# Fitting a nanobody to a polar helical surface

Polar side chains on a protein's surface are already well served by water. A binder has to replace the hydrogen bonds it displaces and make use of whatever hydrophobic surface is available. That is the problem posed by this four helix bundle protein from an Oscillospiraceae bacterium, where the site mixes acids, amides and serines with small nonpolar patches.

Target sequence: MLKCIRGDIVKENKLIELSMDFSVSVLNAVDSIKGHYALINQIERSATSIGANIHEANYAQSKADFISKLQIALKETYETEYWLELFQKAGFLNEVTTKALLNQCGTIRRLLIASVNTAKNNK

Starting nanobody: QVQLVESGGGLVQAGGSLRLSCAASGSDFRPIIMGWYRQAPGKQREVVATSDSEGKTNYADSVKGRFTISRDNDKNTVDLQMNNLKPEDTADYYCRALVLLSSGILPAYWGQGTQVTVSS

Modelled complex:
Amino acid sequence: MLKCIRGDIVKENKLIELSMDFSVSVLNAVDSIKGHYALINQIERSATSIGANIHEANYAQSKADFISKLQIALKETYETEYWLELFQKAGFLNEVTTKALLNQCGTIRRLLIASVNTAKNNK
Amino acid sequence: QVQLVESGGGLVQAGGSLRLSCAASGSDFRPIIMGWYRQAPGKQREVVATSDSEGKTNYADSVKGRFTISRDNDKNTVDLQMNNLKPEDTADYYCRALVLLSSGILPAYWGQGTQVTVSS
């Protein structure tokens, strides 16, 4: 996949690294929760889907496909933030853990927004 | 980077007691949740008890009233007092710590395990 089709490859590599770290952080954080397995499955799915879609964007065959994959990853960041806030309010995660995870997710979300905007504006 | 060392396992008669201890050591880390997990032969690893840095605890239903977790934030240790032990408590016991690194990442660290055998 060429650099100009996939946007900035340096930004893409950063997103891959950050989203992998975030996925692992979420998996580690929820491992101590007893019960609520259906809800845990939901946050695990949404959190890991961020990185999976970012990774898949690395194989995009067109600019439109690249943007589409990053937009899916972006939607998954919003869903994951919802689950994190719910888990904190429900007492499944403490405030320090939640803040760390929201910070990681927010960094990824802001980079995704920037990457999508850059890709849309390039001809 | 972060190491966890367990101690206190062994062989005990049913109805007896053991105290497990775990010490976390390393640099540039902040333990958020420390706890004990166990794995019996042929079974999946399960959470036994956890304690966060503010003292909030959680216990598996099978150990409530018998096991007590305690934590020393200054020494980064977590202990598990196990009373009225049953043969069903026989397992490898693992210390686990969820840690906040200065980078903002939340890794989990595991000890090597300590065997608890409860004979009838």

Residues are numbered sequentially along each chain, without an antibody numbering scheme. All structures here are computed, and the binding outcomes are judged from those models rather than measured. Each round alters the template, meaning the best design so far, and is compared with it.

## CDR1 and the Ser32 region

Round 1: what does p.Ile33Gln do? The binder's Ile33, in CDR1, lightly brushes the target's Ser32, Asn94 and Thr97.

Result: the variant comes out far behind in the prediction, with no reliable placement on the target. Glutamine might seem to suit these polar neighbours, and the old contacts do not explain the loss.

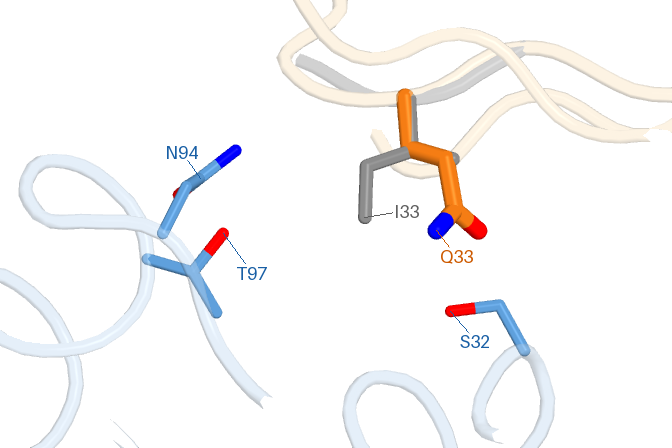
The p.Ile33Gln variant overlaid on the template's pose, with the old side chain gray, the new one orange, and target Ser32, Asn94 and Thr97 blue. Throughout, dashed lines are the polar contacts of just the one model drawn; a bond that most other predictions lack is treated as absent in the text.

## CDR3 on the helices, CDR2 beside Lys34

Round 2: how does p.Tyr59Phe + p.Leu106Met fare? Tyr59 in CDR2 hydrogen-bonds through its backbone to target Lys34. Leu106 in CDR3 nestles against target Ser25, Ala100 and Leu101, while its backbone bonds to Ser25 and Asn28.

Result: it is predicted to bind far worse, and its position is uncertain. Either the missing hydroxyl or the reshaped hydrophobic side chain could be responsible.

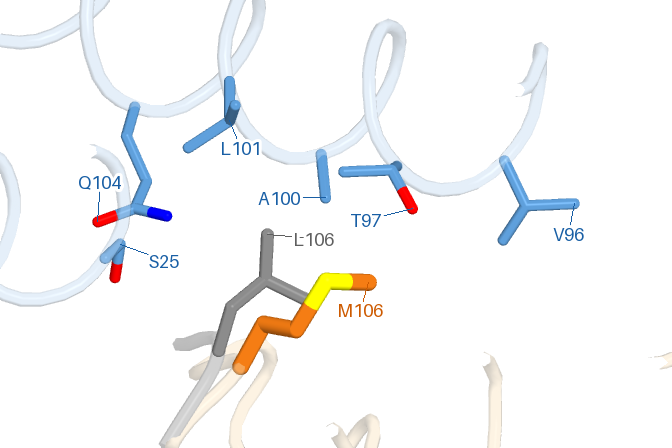
The p.Leu106Met substitution overlaid on the template's pose, near target Ser25, Ala100 and Leu101.

Round 3: what about p.Pro107Leu? This CDR3 proline only grazes target Asn28.

Result: the substitution is expected to reduce affinity greatly, and no dependable complex emerges. Proline restricts the backbone, so it may be holding neighbouring Leu106 in position.

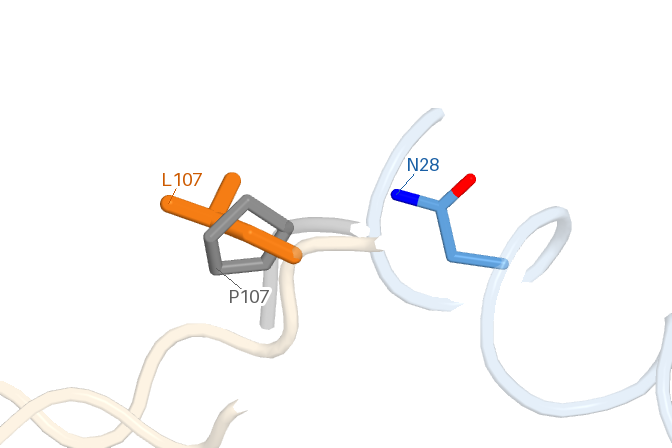
The p.Pro107Leu variant overlaid on the template's pose, beside target Asn28.

Round 4: how does p.Pro107Ile compare? It gives the same proline, at the edge of target Asn28, a β-branched replacement.

Result: this too falls far behind in the prediction, without a settled binding mode. Both replacements are hydrophobic, which suggests that what matters is proline's ring.

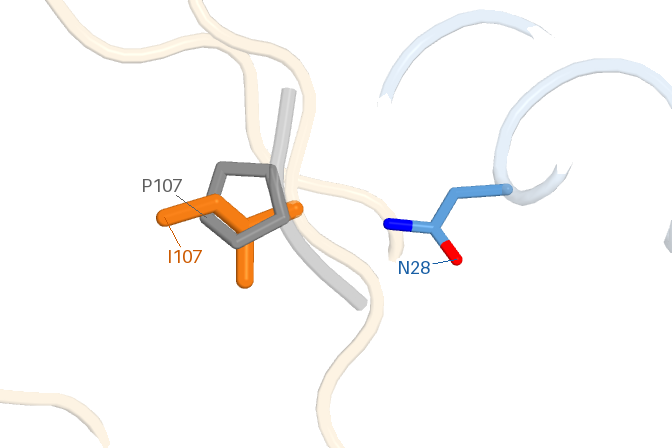
The p.Pro107Ile variant overlaid on the template's pose, beside target Asn28.

Round 5: what follows from p.Tyr59Trp + p.Ala108Val? Tyr59 has its backbone bond to target Lys34, and Ala108 in CDR3 rests against target Asn28.

Result: the pair is predicted to bind much worse. Trp59 and Val108 retain those interactions, so the contacts offer no explanation. Both add bulk, but neither can be singled out.

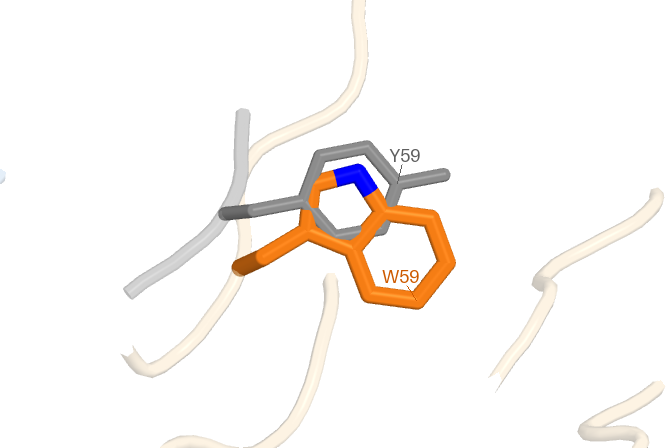
A close-up of p.Tyr59Trp, with no target residue near enough to be drawn.

Round 6: what does p.Leu106Met do alone? Leu106 fills the spot formed by target Ser25, Ala100 and Leu101.

Result: a large reduction in affinity is expected, and the nanobody has no convincing placement. Leucine's compact branch probably fits better than methionine's flexible chain. This substitution could account for round 2 by itself.

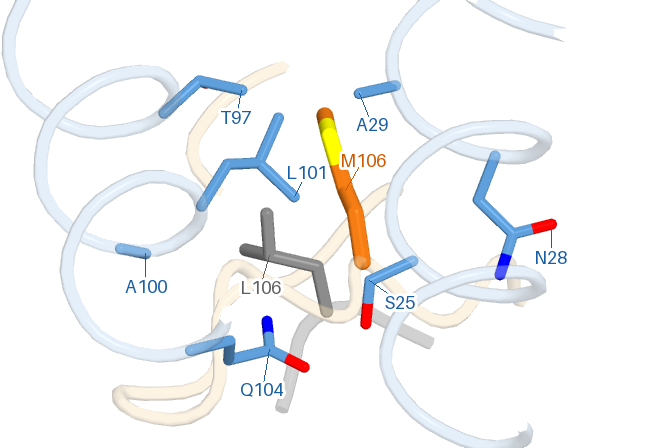
The p.Leu106Met variant overlaid on the template's pose, among target Ser25, Asn28, Ala100 and Leu101.

## CDR2 near Val96

Round 7: what is the effect of p.Ser53Val? Ser53 in CDR2 has no consistent contact with the target.

Result: the variant comes out ahead in the prediction and becomes the template. Val53 lightly touches target Val96, plausibly extending the nonpolar cover that binder Ile32 provides there. The gain comes even though binder Glu54 now lies near the similarly charged target Glu95.

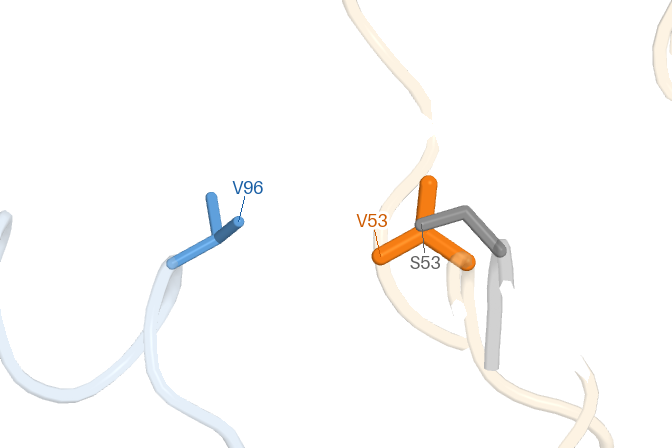
The p.Ser53Val substitution beside target Val96.

## Across the three loops

Round 8: how does p.Tyr59Arg + p.Gly104Arg fare? Both original residues make backbone hydrogen bonds, Tyr59 to target Lys34 and Gly104, in CDR3, to target Gln104.

Result: it is predicted to bind far worse. Arg59 keeps its bond, while Arg104 trades the Gln104 bond for a salt bridge with target Asp21. Binder Ile105 shifts from Asp21 to Ser25, and Leu106 loses its backbone bond to Ser25. The new charge pair seems a poor exchange for a rearranged CDR3.

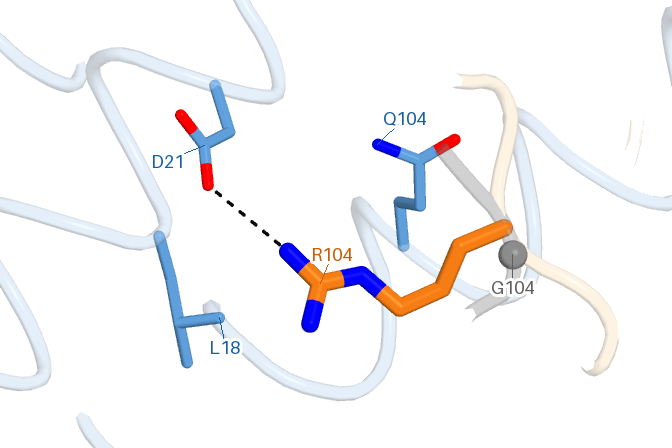
The p.Gly104Arg substitution with target Leu18, Asp21 and Gln104.

Round 9: what about p.Thr50Ser + p.Leu98Ile? Thr50 in CDR2 skims target Ser32, and Leu98 in CDR3 lies against target Asn28 and Ala29.

Result: the pair is expected to reduce affinity. Ser50 still skims Ser32, but Ile98 loses Ala29, and binder Arg96 moves its hydrogen bond from the backbone of Asn28 to the side chain. Isoleucine's earlier branch may fit less well, though the serine could also contribute.

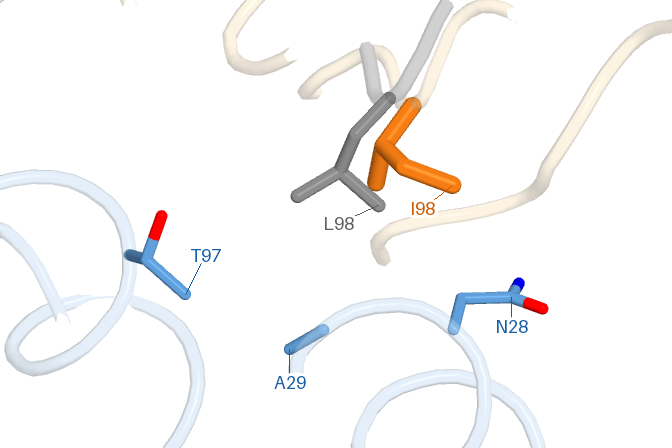
The p.Leu98Ile substitution with target Asn28, Ala29 and Thr97.

Round 10: what does p.Ile33Gln do with Val53 present? Ile33 now brushes target Ser32 and Asn94.

Result: it again lands far behind in the prediction, with no trustworthy pose. Val53 is evidently not enough to accommodate the glutamine.

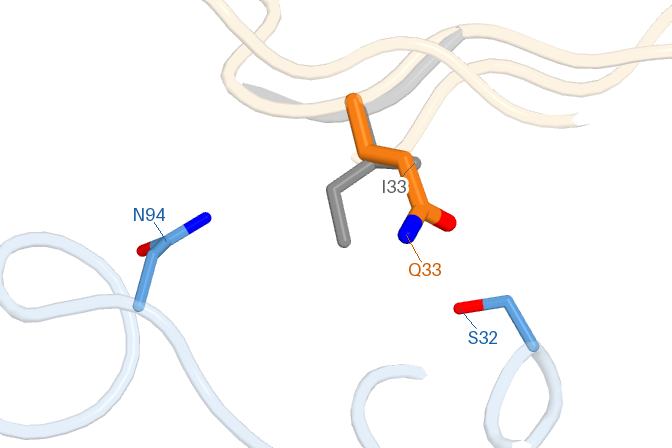
The p.Ile33Gln variant overlaid on the template's pose, near target Ser32 and Asn94.

Round 11: how does p.Gly104Ala fare? It adds a methyl group where the binder's backbone bonds to target Gln104.

Result: much worse binding is predicted, and the complex is poorly defined. Glycine can adopt backbone angles that other residues resist, and this turn may need them.

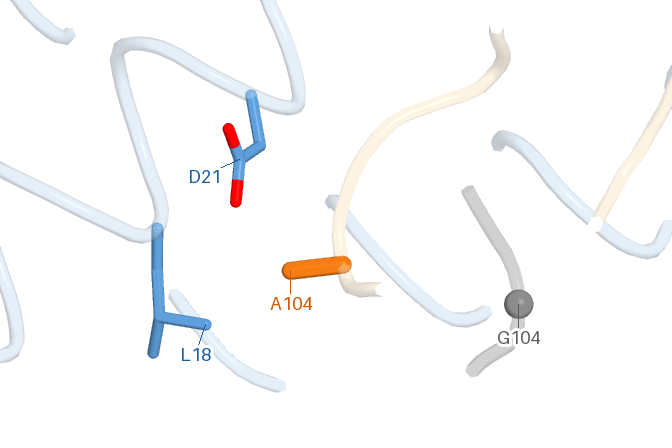
The p.Gly104Ala variant overlaid on the template's pose, near target Leu18 and Asp21.

Round 12: what does p.Tyr59Arg do alone? The tyrosine contributes its backbone bond to target Lys34.

Result: the variant comes out about level in the prediction, and the template stays. Arg59 only grazes Lys34, so that bond appears dispensable. This points to Arg104 as the likely cause of the loss in round 8.

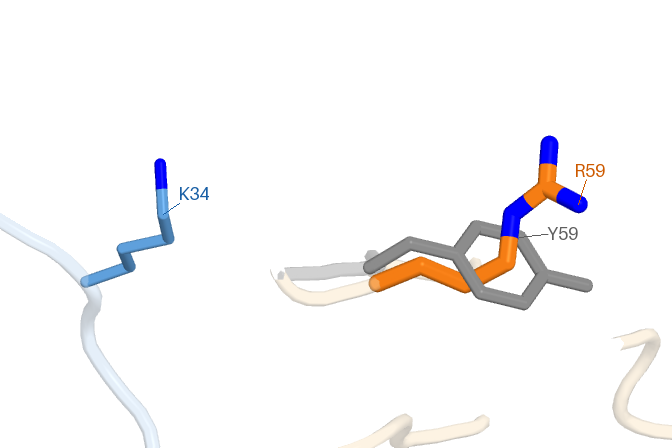
The p.Tyr59Arg substitution beside target Lys34.

## CDR1 between Ser32 and Val96

Round 13: what follows from p.Arg30Ile + p.Ile33Gln? In CDR1, Arg30 makes slight contact with target Val96, and Ile33 with target Ser32 and Asn94.

Result: the pair is expected to enhance affinity and becomes the template. Gln33 hydrogen-bonds to Ser32, while Ile30 has no lasting target contact. Since Gln33 alone fared badly on the same template, Ile30 makes the difference, perhaps by letting the loop settle differently. Ile30 is never tried alone, so the new bond's contribution is unknown.

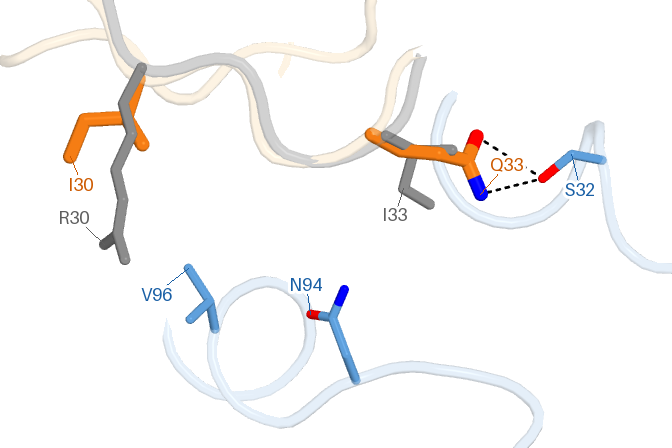
The p.Arg30Ile + p.Ile33Gln pair with target Ser32, Asn94 and Val96.

## CDR3 and CDR2 against the polar residues

Round 14: what is the effect of p.Gly104Leu? Gly104 still makes its backbone bond to target Gln104.

Result: the variant is predicted to bind worse. Leu104 gives up that bond for glancing contacts with target Ala100, Asn103 and Gln104, and binder Leu98 loses Ala29. Small, large and charged replacements all trail glycine, suggesting a backbone requirement more than a simple size limit.

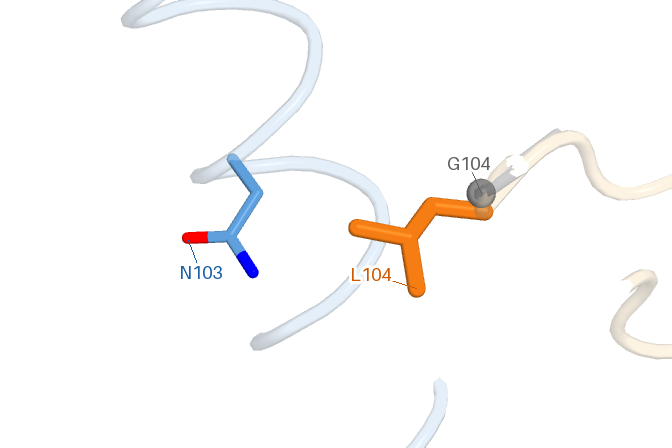
The p.Gly104Leu substitution beside target Asn103.

Round 15: how does p.Arg96Lys + p.Ile105Ser fare? In CDR3, Arg96 hydrogen-bonds to the backbone of target Asn28, and Ile105 leans against target Asp21.

Result: it comes out behind in the prediction. Lys96 keeps the bond and adds a salt bridge to target Asp31. Ser105, however, only skims Asp21, Ser25 and Gln104, and binder Gly104 loses its backbone bond. A looser loop tip may outweigh the charge pair, although the substitutions are not separated.

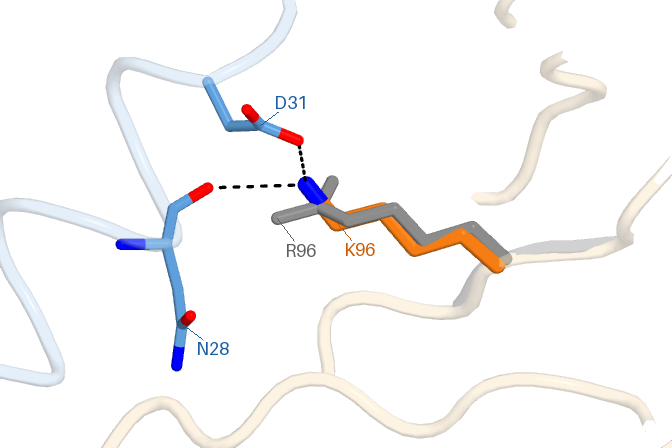
The p.Arg96Lys substitution with target Asn28 and Asp31.

Round 16: what does p.Thr50Ile do? Thr50 sits in light contact with target Ser32.

Result: it is expected to reduce affinity sharply. Ile50 presses more closely against Ser32, but binder Glu54 loses its packing with target Asn94 and its bond to the Glu95 backbone. Binder Lys56 also loses its bond to the backbone of target Gly91. The extra bulk probably displaces CDR2.

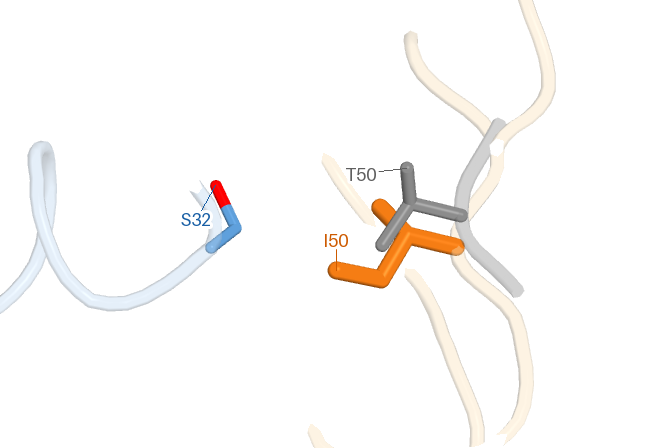
The p.Thr50Ile substitution beside target Ser32.

## The complete interface

The best design comes from round 13 and carries p.Arg30Ile + p.Ile33Gln + p.Ser53Val. It is predicted to bind far better than the starting nanobody, with a confidently modelled interface.

Final nanobody: QVQLVESGGGLVQAGGSLRLSCAASGSDFIPIQMGWYRQAPGKQREVVATSDVEGKTNYADSVKGRFTISRDNDKNTVDLQMNNLKPEDTADYYCRALVLLSSGILPAYWGQGTQVTVSS

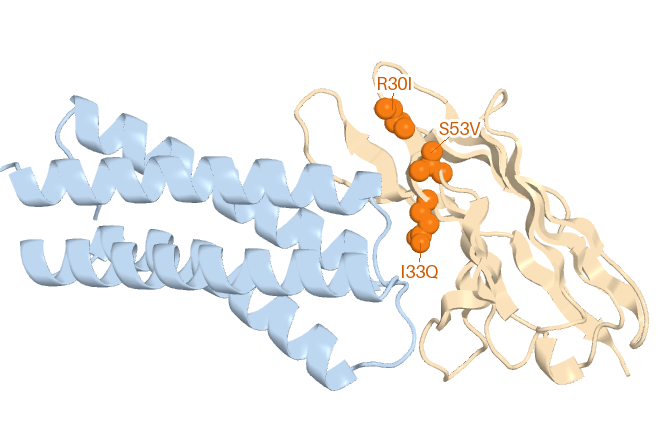
The final complex, with the target pale blue, the binder pale orange and the side chains that differ from the start as orange spheres.

## What this target wants from a binder

The predictions favor a precisely shaped CDR3 against the helices. Keep Leu106 against target Ser25, Ala100 and Leu101, with Gly104 and Pro107 likely setting the loop's shape. Ile105, Leu98, Ala108 and Arg96 cover target Asp21, Asn28 and Ala29, though they are only changed in pairs.

Around target Val96, the models favor branched nonpolar side chains at binder positions 32 and 53. Gln33 supplies a polar partner for target Ser32, but is favored only alongside Ile30.

The final model also has hydrogen bonds from binder Tyr37 to target Asp31, Asp52 to Asn94, and Glu54 and Lys56 to the target's backbone. Framework Val47 and Asp61 meet target Lys34 through packing and a salt bridge. None of these is tested by substitution, whereas nearby position 59 tolerates arginine.

The predictions argue against added bulk at binder position 50, methionine at 106, and replacing Gly104 or Pro107. On this surface, variants that gain a salt bridge or tighter packing while losing backbone hydrogen bonds elsewhere are predicted to bind worse.